The target is the RCK C-terminal domain of KPN78578_40470, a putative transport protein from Klebsiella pneumoniae.

Target sequence: RFEESSGNGHAHLHTINVRVENPNLNQMAIQDVPMLNNDNIVCSRLKRGELLMVPAPGTLIQAGDLLHLVGRPEDLHNAQLVIGQ

The site spans strands carrying V42, S44, R45, L52 and V70, a polar loop at N37 to D39, and a largely nonpolar loop at V54 to P57. The starting minibinder, 93 residues long, lay across this surface with its second and third helices.

Starting binder: DEEIEERIRFLRYEISIIIYDLEEELEERKNDEDAEEEFRQDEELLEQIKDRADELLPNADDEEDIRWLRKWIIDLYVLADQLDEVIEKVESQ

In silico complex, binder last:
């Protein structure tokens, strides 16, 4: 049986889904986008049409992708402003 | 570095435990013919996370590797939450 992890950093982490609307991020790898390759935000899923995947460092994001981001509310808000609008 | 190596060892251990627990849960759910399709996406996502961790773990040795290992742990917890939601949905039917 799987139990929920303790409430350390995970208990206060939020998730949001952000559509990639910033054209400057089109075809950039996750590892090359500083707000997606840092200690504060994790991009846990990428949805492209019907395809749902776990992005890797080299996965290229495209305009129209839906990104599932995990982090603190203030960090997620800032990422949403840059990625989506 | 000795501190980095110790952190990687703990992350490797944590990853293996979470994967083991998720695999056992999914294996039990696959035996339920009526719910098998409900868990297919979770199985596929777990396999992707396992592949990513297996690529990194043998040679992980620095802070950037620790960051990606922590990402895979987060991915596993997100999957665990999704799995719990699917279980609740199936059990409420």

All structures were computed, as was every verdict on whether binding rose, fell or held; nothing was measured. Each mutant was made from the best binder so far, called the parent, and compared with it.

## Mutant 1: D21I

With D21I, predicted affinity fell. D21, on the binder's first helix, had no steady target contact, whereas isoleucine packed against the target's F2. That pairing looks chemically sensible, so the contacts did not explain the decline. The starting design remained the parent.

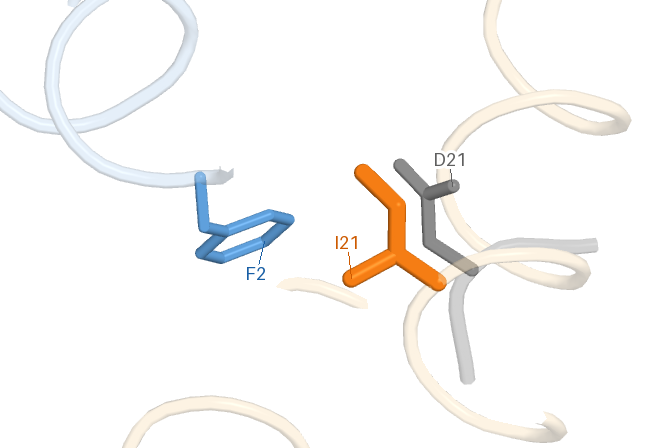
D21I near the target's F2, with the old side chain gray, the new one orange and target residues blue. These views use one predicted model apiece and draw its polar contacts as dashes; some don't hold up in repeat predictions, and the text doesn't count them.

## Mutant 2: I74Y

I74Y made the modelled interaction much weaker. On the third helix, I74 had rested against the target's V42 and V70, while the mutant could not be placed with confidence. A compact aliphatic group suits two valines, and the longer, hydroxyl-tipped ring probably did not fit.

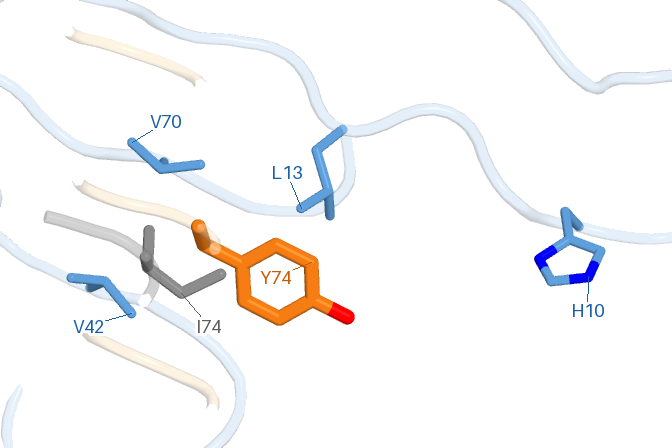
I74Y with the target's H10, L13, V42 and V70.

## Mutant 3: Y13G+W72Y

Computed binding went up with Y13G+W72Y, which became the parent. Binder position 13, on the first helix, made no steady target contact as either residue. On the third helix, W72 had packed against the target's P57, whereas Y72 only grazed P55, A56 and P57.

Nearby, the binder's W68 gained packing with target I30 and A56, and its Q48 gained a hydrogen bond to the backbone of target L52, although its L45 lost contact with target M53. The smaller ring may have let its neighbours settle closer, but neither mutation was tested alone, so neither can take the credit.

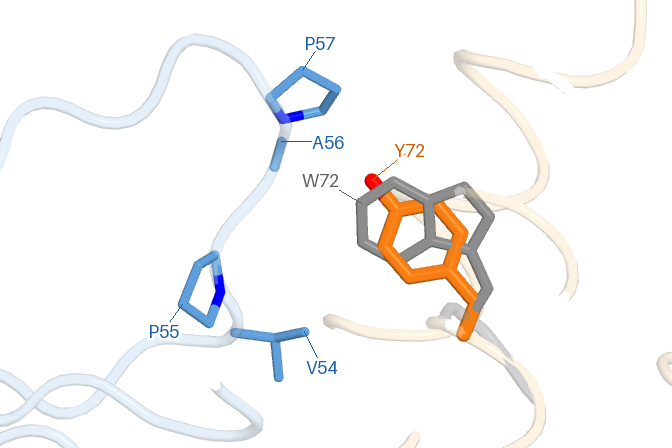
W72Y beside the target's V54, P55, A56 and P57.

## Mutant 4: E64F

E64F was predicted to destabilize the complex severely. E64, on the third helix, had hydrogen-bonded to the target's N37, and the mutant had no reliable binding position. Phenylalanine cannot make that bond, and its ring may have been a poor neighbour for the polar loop.

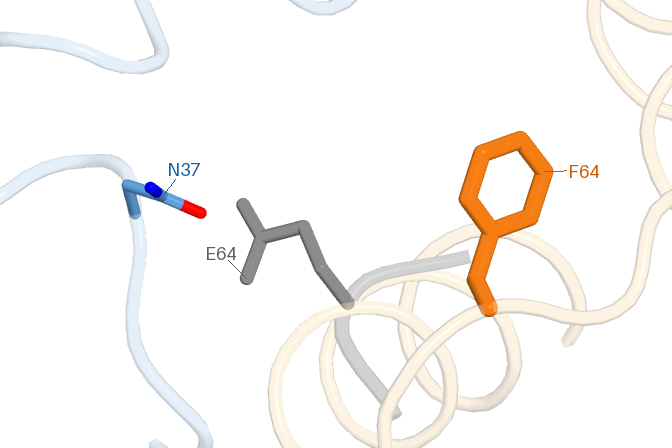
E64F laid onto the parent's pose, near the target's N37.

## Mutant 5: A80Y

A80Y left predicted affinity about the same and was not kept. On the third helix, A80 had only brushed the target's N8, and tyrosine found no steady partner. The binder's I74 lost contact with target F2, and its Q82 lost a hydrogen bond to target R45, at no evident cost. This position apparently had room for a ring but no use for one.

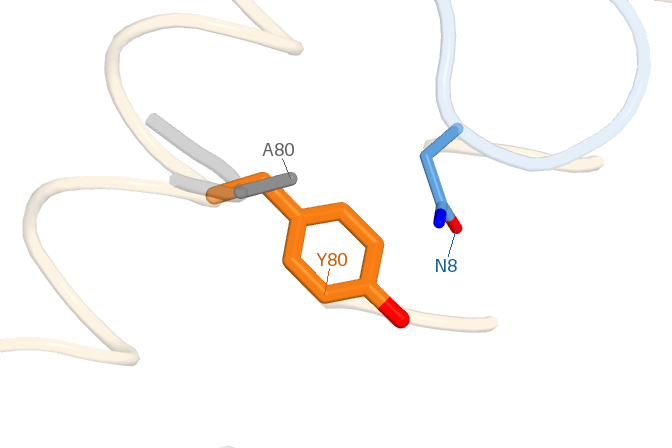
A80Y near the target's N8.

## Mutant 6: I49K

Predicted affinity dropped sharply with I49K. The second helix's I49 had packed against the target's V54, and with lysine there the docking became uncertain. A flexible, charged side chain was probably a poor replacement for a branched hydrocarbon against valine.

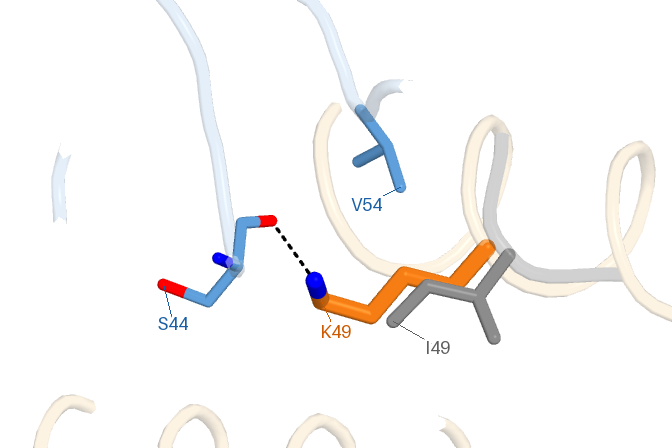
I49K with the target's S44 and V54.

## Mutant 7: V78E

The modelled interaction got weaker with V78E. On the third helix, V78 had lightly touched the target's S44, R45, H68 and V70. Glutamate hydrogen-bonded to that histidine and packed against V70, while the binder's Q82 lost its bond to target R45. The cost of shielding a charge from water may have outweighed the new contacts.

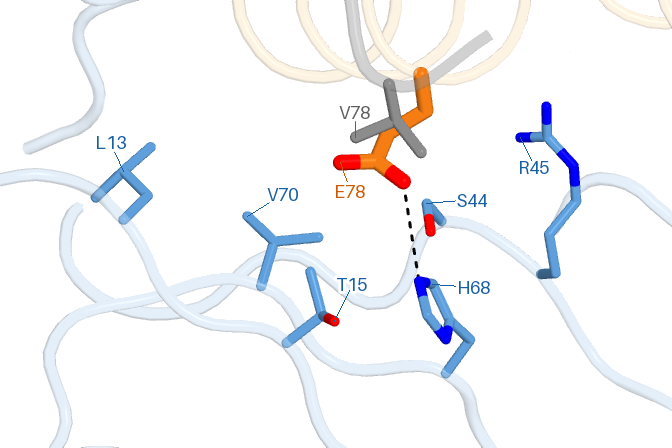
V78E among the target's L13, T15, S44, R45, H68 and V70.

## Mutant 8: K71R

K71R sent computed binding far down. K71, on the third helix, had packed against the target's V42 and hydrogen-bonded to the backbone at C43 and P55. Arginine still touched V42, but bonded to the target backbone at L36, N38 and I41 and lay against N37.

The binder's R67 lost its packing with target N37, while its D75 gained a salt bridge to target R45. Despite the new bonds, the broad guanidinium group may have crowded a space suited to lysine's small amine.

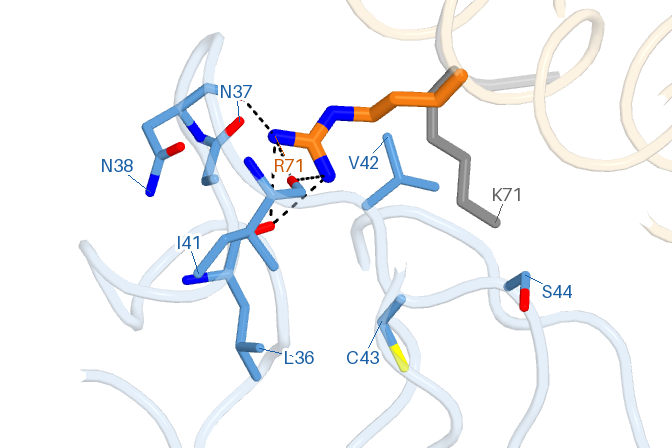
K71R with the target's L36, N37, N38, I41, V42, C43 and S44.

## Mutant 9: R52Y+E64Y

With R52Y+E64Y, predicted affinity decreased greatly. The second helix's R52 had packed against the target's V54 and A56 and hydrogen-bonded to the V54 backbone, while the binder's E64 had bonded to target N37. The mutant gave no trustworthy pose. The result echoed E64F, so a ring at position 64 might have been enough to cause it, leaving the effect of R52Y unknown.

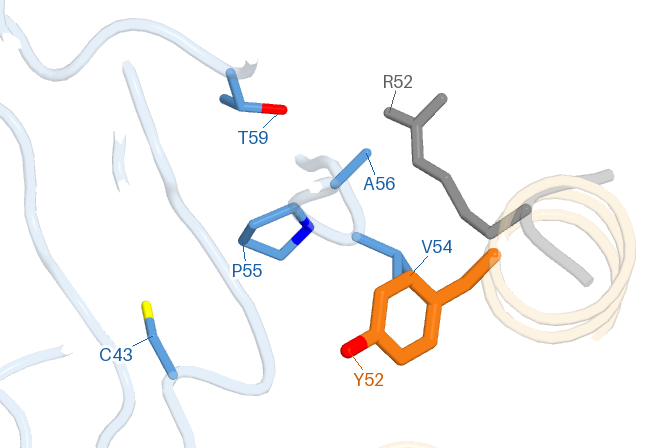
R52Y laid onto the parent's pose, with the target's C43, V54, P55, A56 and T59.

## Mutant 10: Y77S

Y77S weakened the modelled interaction greatly. From the third helix, Y77 had lain along the target's S6, G7 and N8 and hydrogen-bonded to the S6 backbone. With serine, the binder's placement was uncertain. Serine keeps a hydroxyl but lacks the ring's reach and flat surface, which probably supported this edge of the interface.

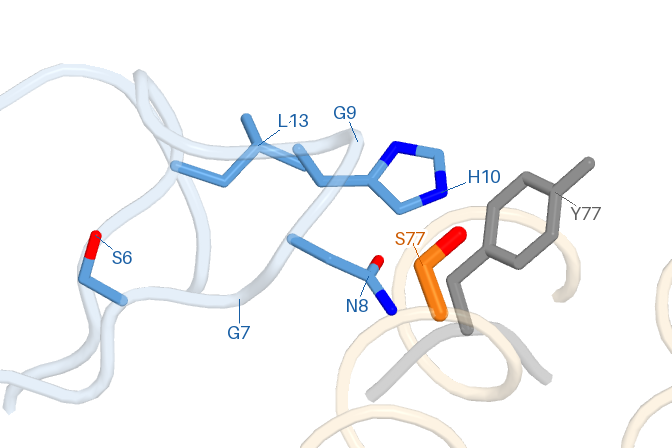
Y77S beside the target's S6 to H10 stretch and L13.

## Mutant 11: R52K

Computed binding was essentially unchanged by R52K, and the parent stayed. Lysine kept arginine's packing against the target's A56 but gave up both the packing and the backbone bond at V54. The binder's I74 also lost touch with target F2. Those contacts seemed dispensable, at least while position 52 held a long, positively charged side chain.

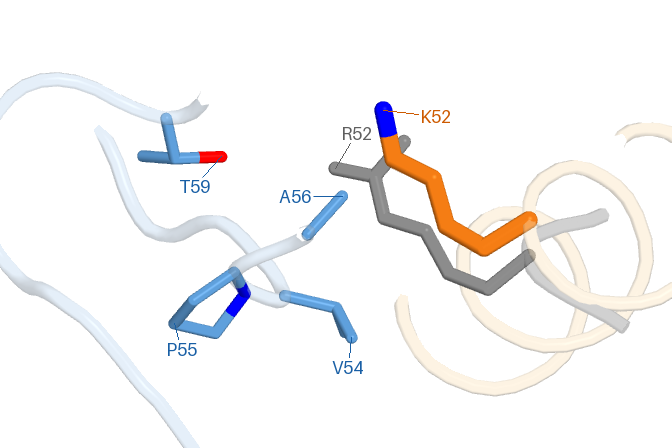
R52K with the target's V54, P55, A56 and T59.

## Mutant 12: W68L

Predicted affinity fell steeply with W68L. The third helix's W68 had spanned the target's I30, A56 and P57, but leucine reached only P57. The binder's Q48 and Q82 lost hydrogen bonds to target L52 and R45, and its R67 lost packing with target N37. New contacts from binder L45 to target M53 and V54 did not compensate. This broad patch probably needed the area of an indole ring as well as its hydrophobicity.

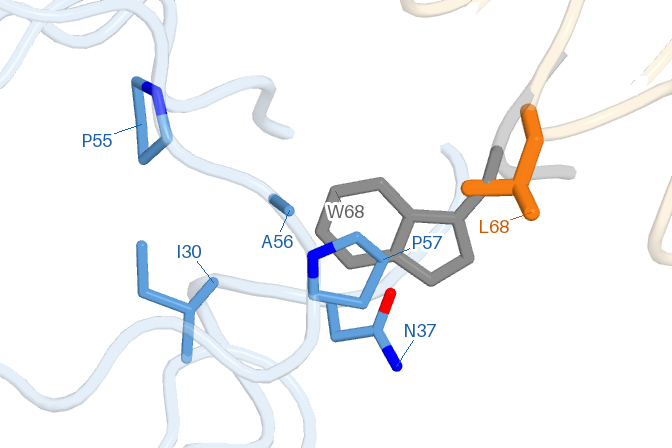
W68L with the target's I30, N37, P55, A56 and P57.

## Mutant 13: Q41D

Q41D increased predicted affinity and was carried into the parent. At this second-helix position, glutamine and aspartate both packed against the target's L52, so the contacts did not account for the gain. The shorter side chain or its negative charge may have helped, but that is conjecture.

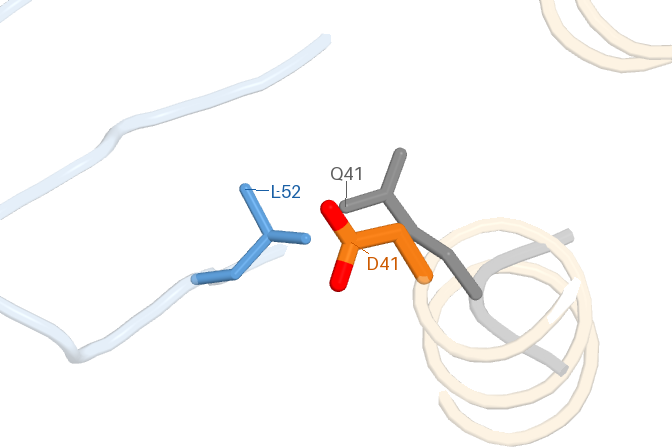
Q41D beside the target's L52.

## Mutant 14: R52F+K71I

R52F+K71I was predicted to destabilize the complex greatly. The binder's F52 still packed against target V54, but lacked arginine's backbone bond there and its contact with A56. Likewise, the binder's I71 touched target V42 but could not make lysine's bonds to the C43 and P55 backbone.

The binder shifted, separating its D41 from target L52 and breaking the bond between its R67 and target N37. Nonpolar groups probably left backbone carbonyls without partners, though the damage could not be divided between the mutations.

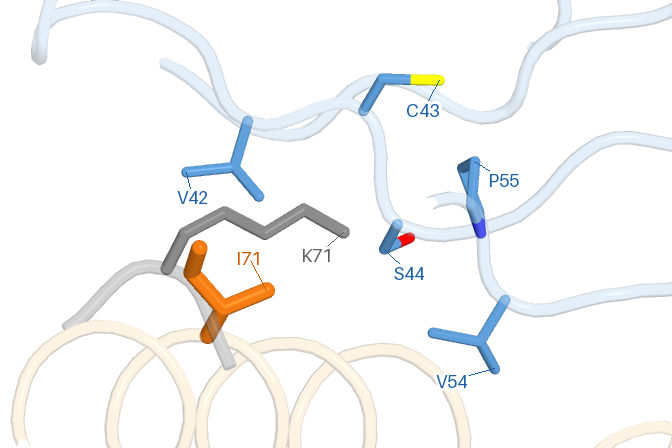
K71I with the target's V42, C43, S44, V54 and P55.

## Mutant 15: K71R

On the parent containing D41, K71R again made the modelled interaction far weaker. Arginine packed against the target's N37 and V42, and replaced lysine's bonds to C43 and P55 with bonds to N37 and the L36 and N38 backbone.

The binder moved. Its Y72 gained contacts with target V54 and P55 and its D75 paired with target R45, but its D41 left target L52 and its R67 lost the bond to target N37. Seen on two parents, the decline suggested that shape mattered here even with charge preserved.

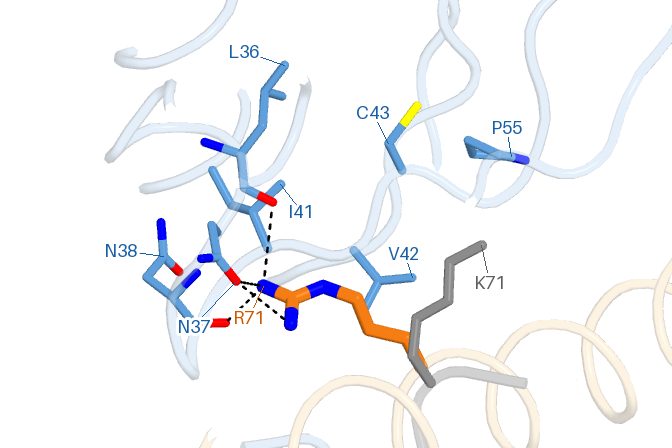
K71R with the target's L36, N37, N38, I41, V42, C43 and P55.

## Mutant 16: I49P

Computed binding went down heavily with I49P. The binder's I49 had rested on the target's V54, whereas the proline mutant had no dependable docked position. Proline offers less reach and lacks the backbone NH that a helix needs, so it may have spoiled both the contact and the second helix.

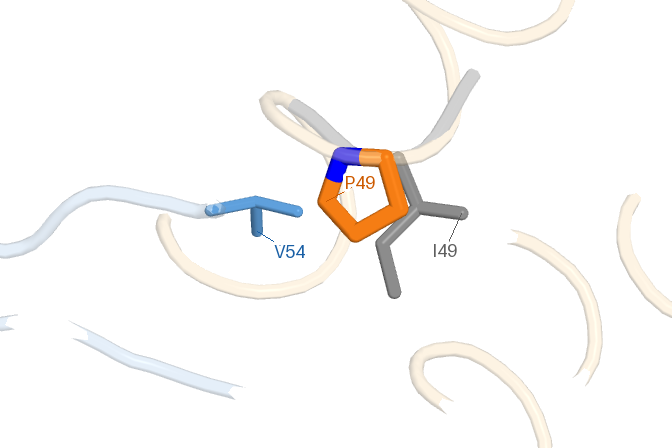
I49P laid onto the parent's pose, beside the target's V54.

## Mutant 17: D75T

D75T was predicted to stabilize the complex and became the new parent. Both side chains packed against the target's S44 from the third helix, but the neighbouring contacts changed. The binder's K71 traded its bonds to the target backbone at C43 and P55 for one at N38. Its W68 gained a hydrogen bond to target N37 as its R67 lost one, and its R52 gained packing with target P55.

A small, neutral residue is probably easier to bury against this strand than aspartate. Removing the adjacent negative charge may also have freed K71 to turn. Since K71 changed partners while predicted affinity rose, its original bonds were evidently not essential.

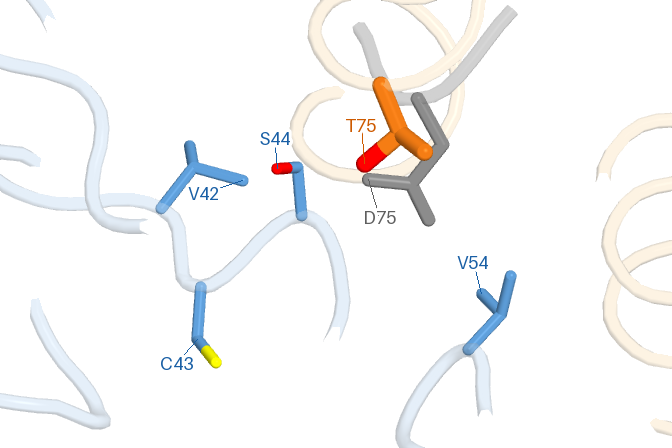
D75T with the target's V42, C43, S44 and V54.

## Mutant 18: I49M

I49M brought a large fall in predicted affinity, although methionine, like isoleucine, packed against the target's V54. The binder's L45, R52 and E64 lost contacts with target R45, P55 and N37, respectively, while its R67, W68 and K71 gained contacts with target N37, Q31 and L36. Taken with the lysine and proline mutants, this suggested that isoleucine's compact, branched shape mattered, and that being nonpolar was not enough.

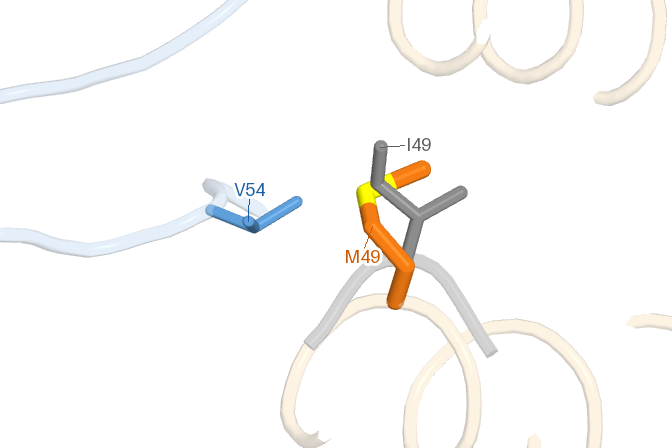
I49M against the target's V54.

## Mutant 19: E25Q

With E25Q, computed binding held about level, and the mutation was not kept. Neither glutamate nor glutamine made a steady target contact from this first-helix position, so the charge there seemed to matter little.

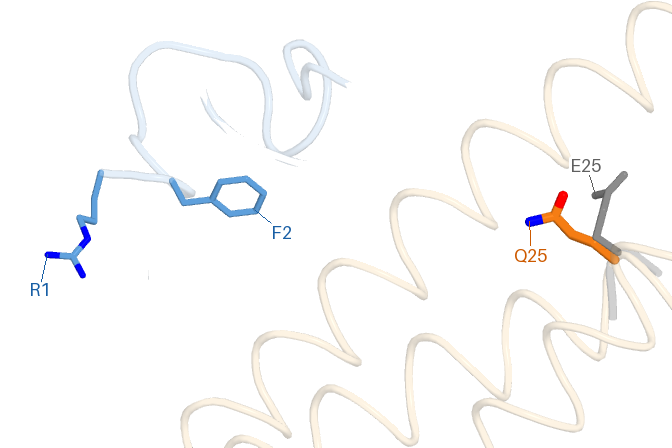
E25Q with the target's R1 and F2.

## The final design

The best design was mutant 17, carrying Y13G+Q41D+W72Y+D75T. Its predicted affinity was far above that of the start, and its interface was modelled with confidence.

Final binder: DEEIEERIRFLRGEISIIIYDLEEELEERKNDEDAEEEFRDDEELLEQIKDRADELLPNADDEEDIRWLRKYIITLYVLADQLDEVIEKVESQ

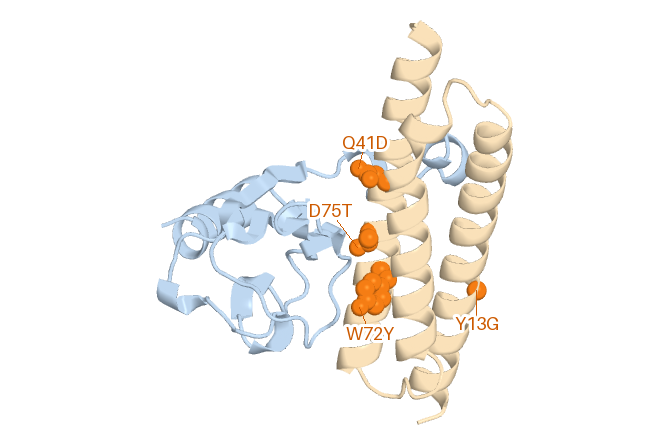
The final complex, with the target pale blue, the binder pale orange and side chains that differ from the start as orange spheres.

## What this target wants from a binder

The predictions favor closely fitted nonpolar groups on the binder's second and third helices: I49 against target V54, I74 against target V42 and V70, and the broad W68 ring across target I30, A56 and P57. They also favor tyrosine at binder position 77, which finally rested on target H10.

Among the binder's polar residues, they favor lysine at 71 to reach the target backbone, glutamate at 64 facing target N37, and small, neutral threonine at 75 against target S44. Position 52 accepted arginine or lysine, and aspartate was preferred to glutamine at 41 for unclear reasons. The binder's Y72 ended up packing against target V54 and bonding to the P55 backbone, though it was only introduced together with G13.

The predictions argue against a ring at binder position 64 or 74, smaller side chains at 68 or 77, glutamate at 78, isoleucine at 21, and even the conservative-looking K71R and I49M. Added contacts often accompanied weaker computed binding, so a mutation is best judged by how well the whole interface still fits.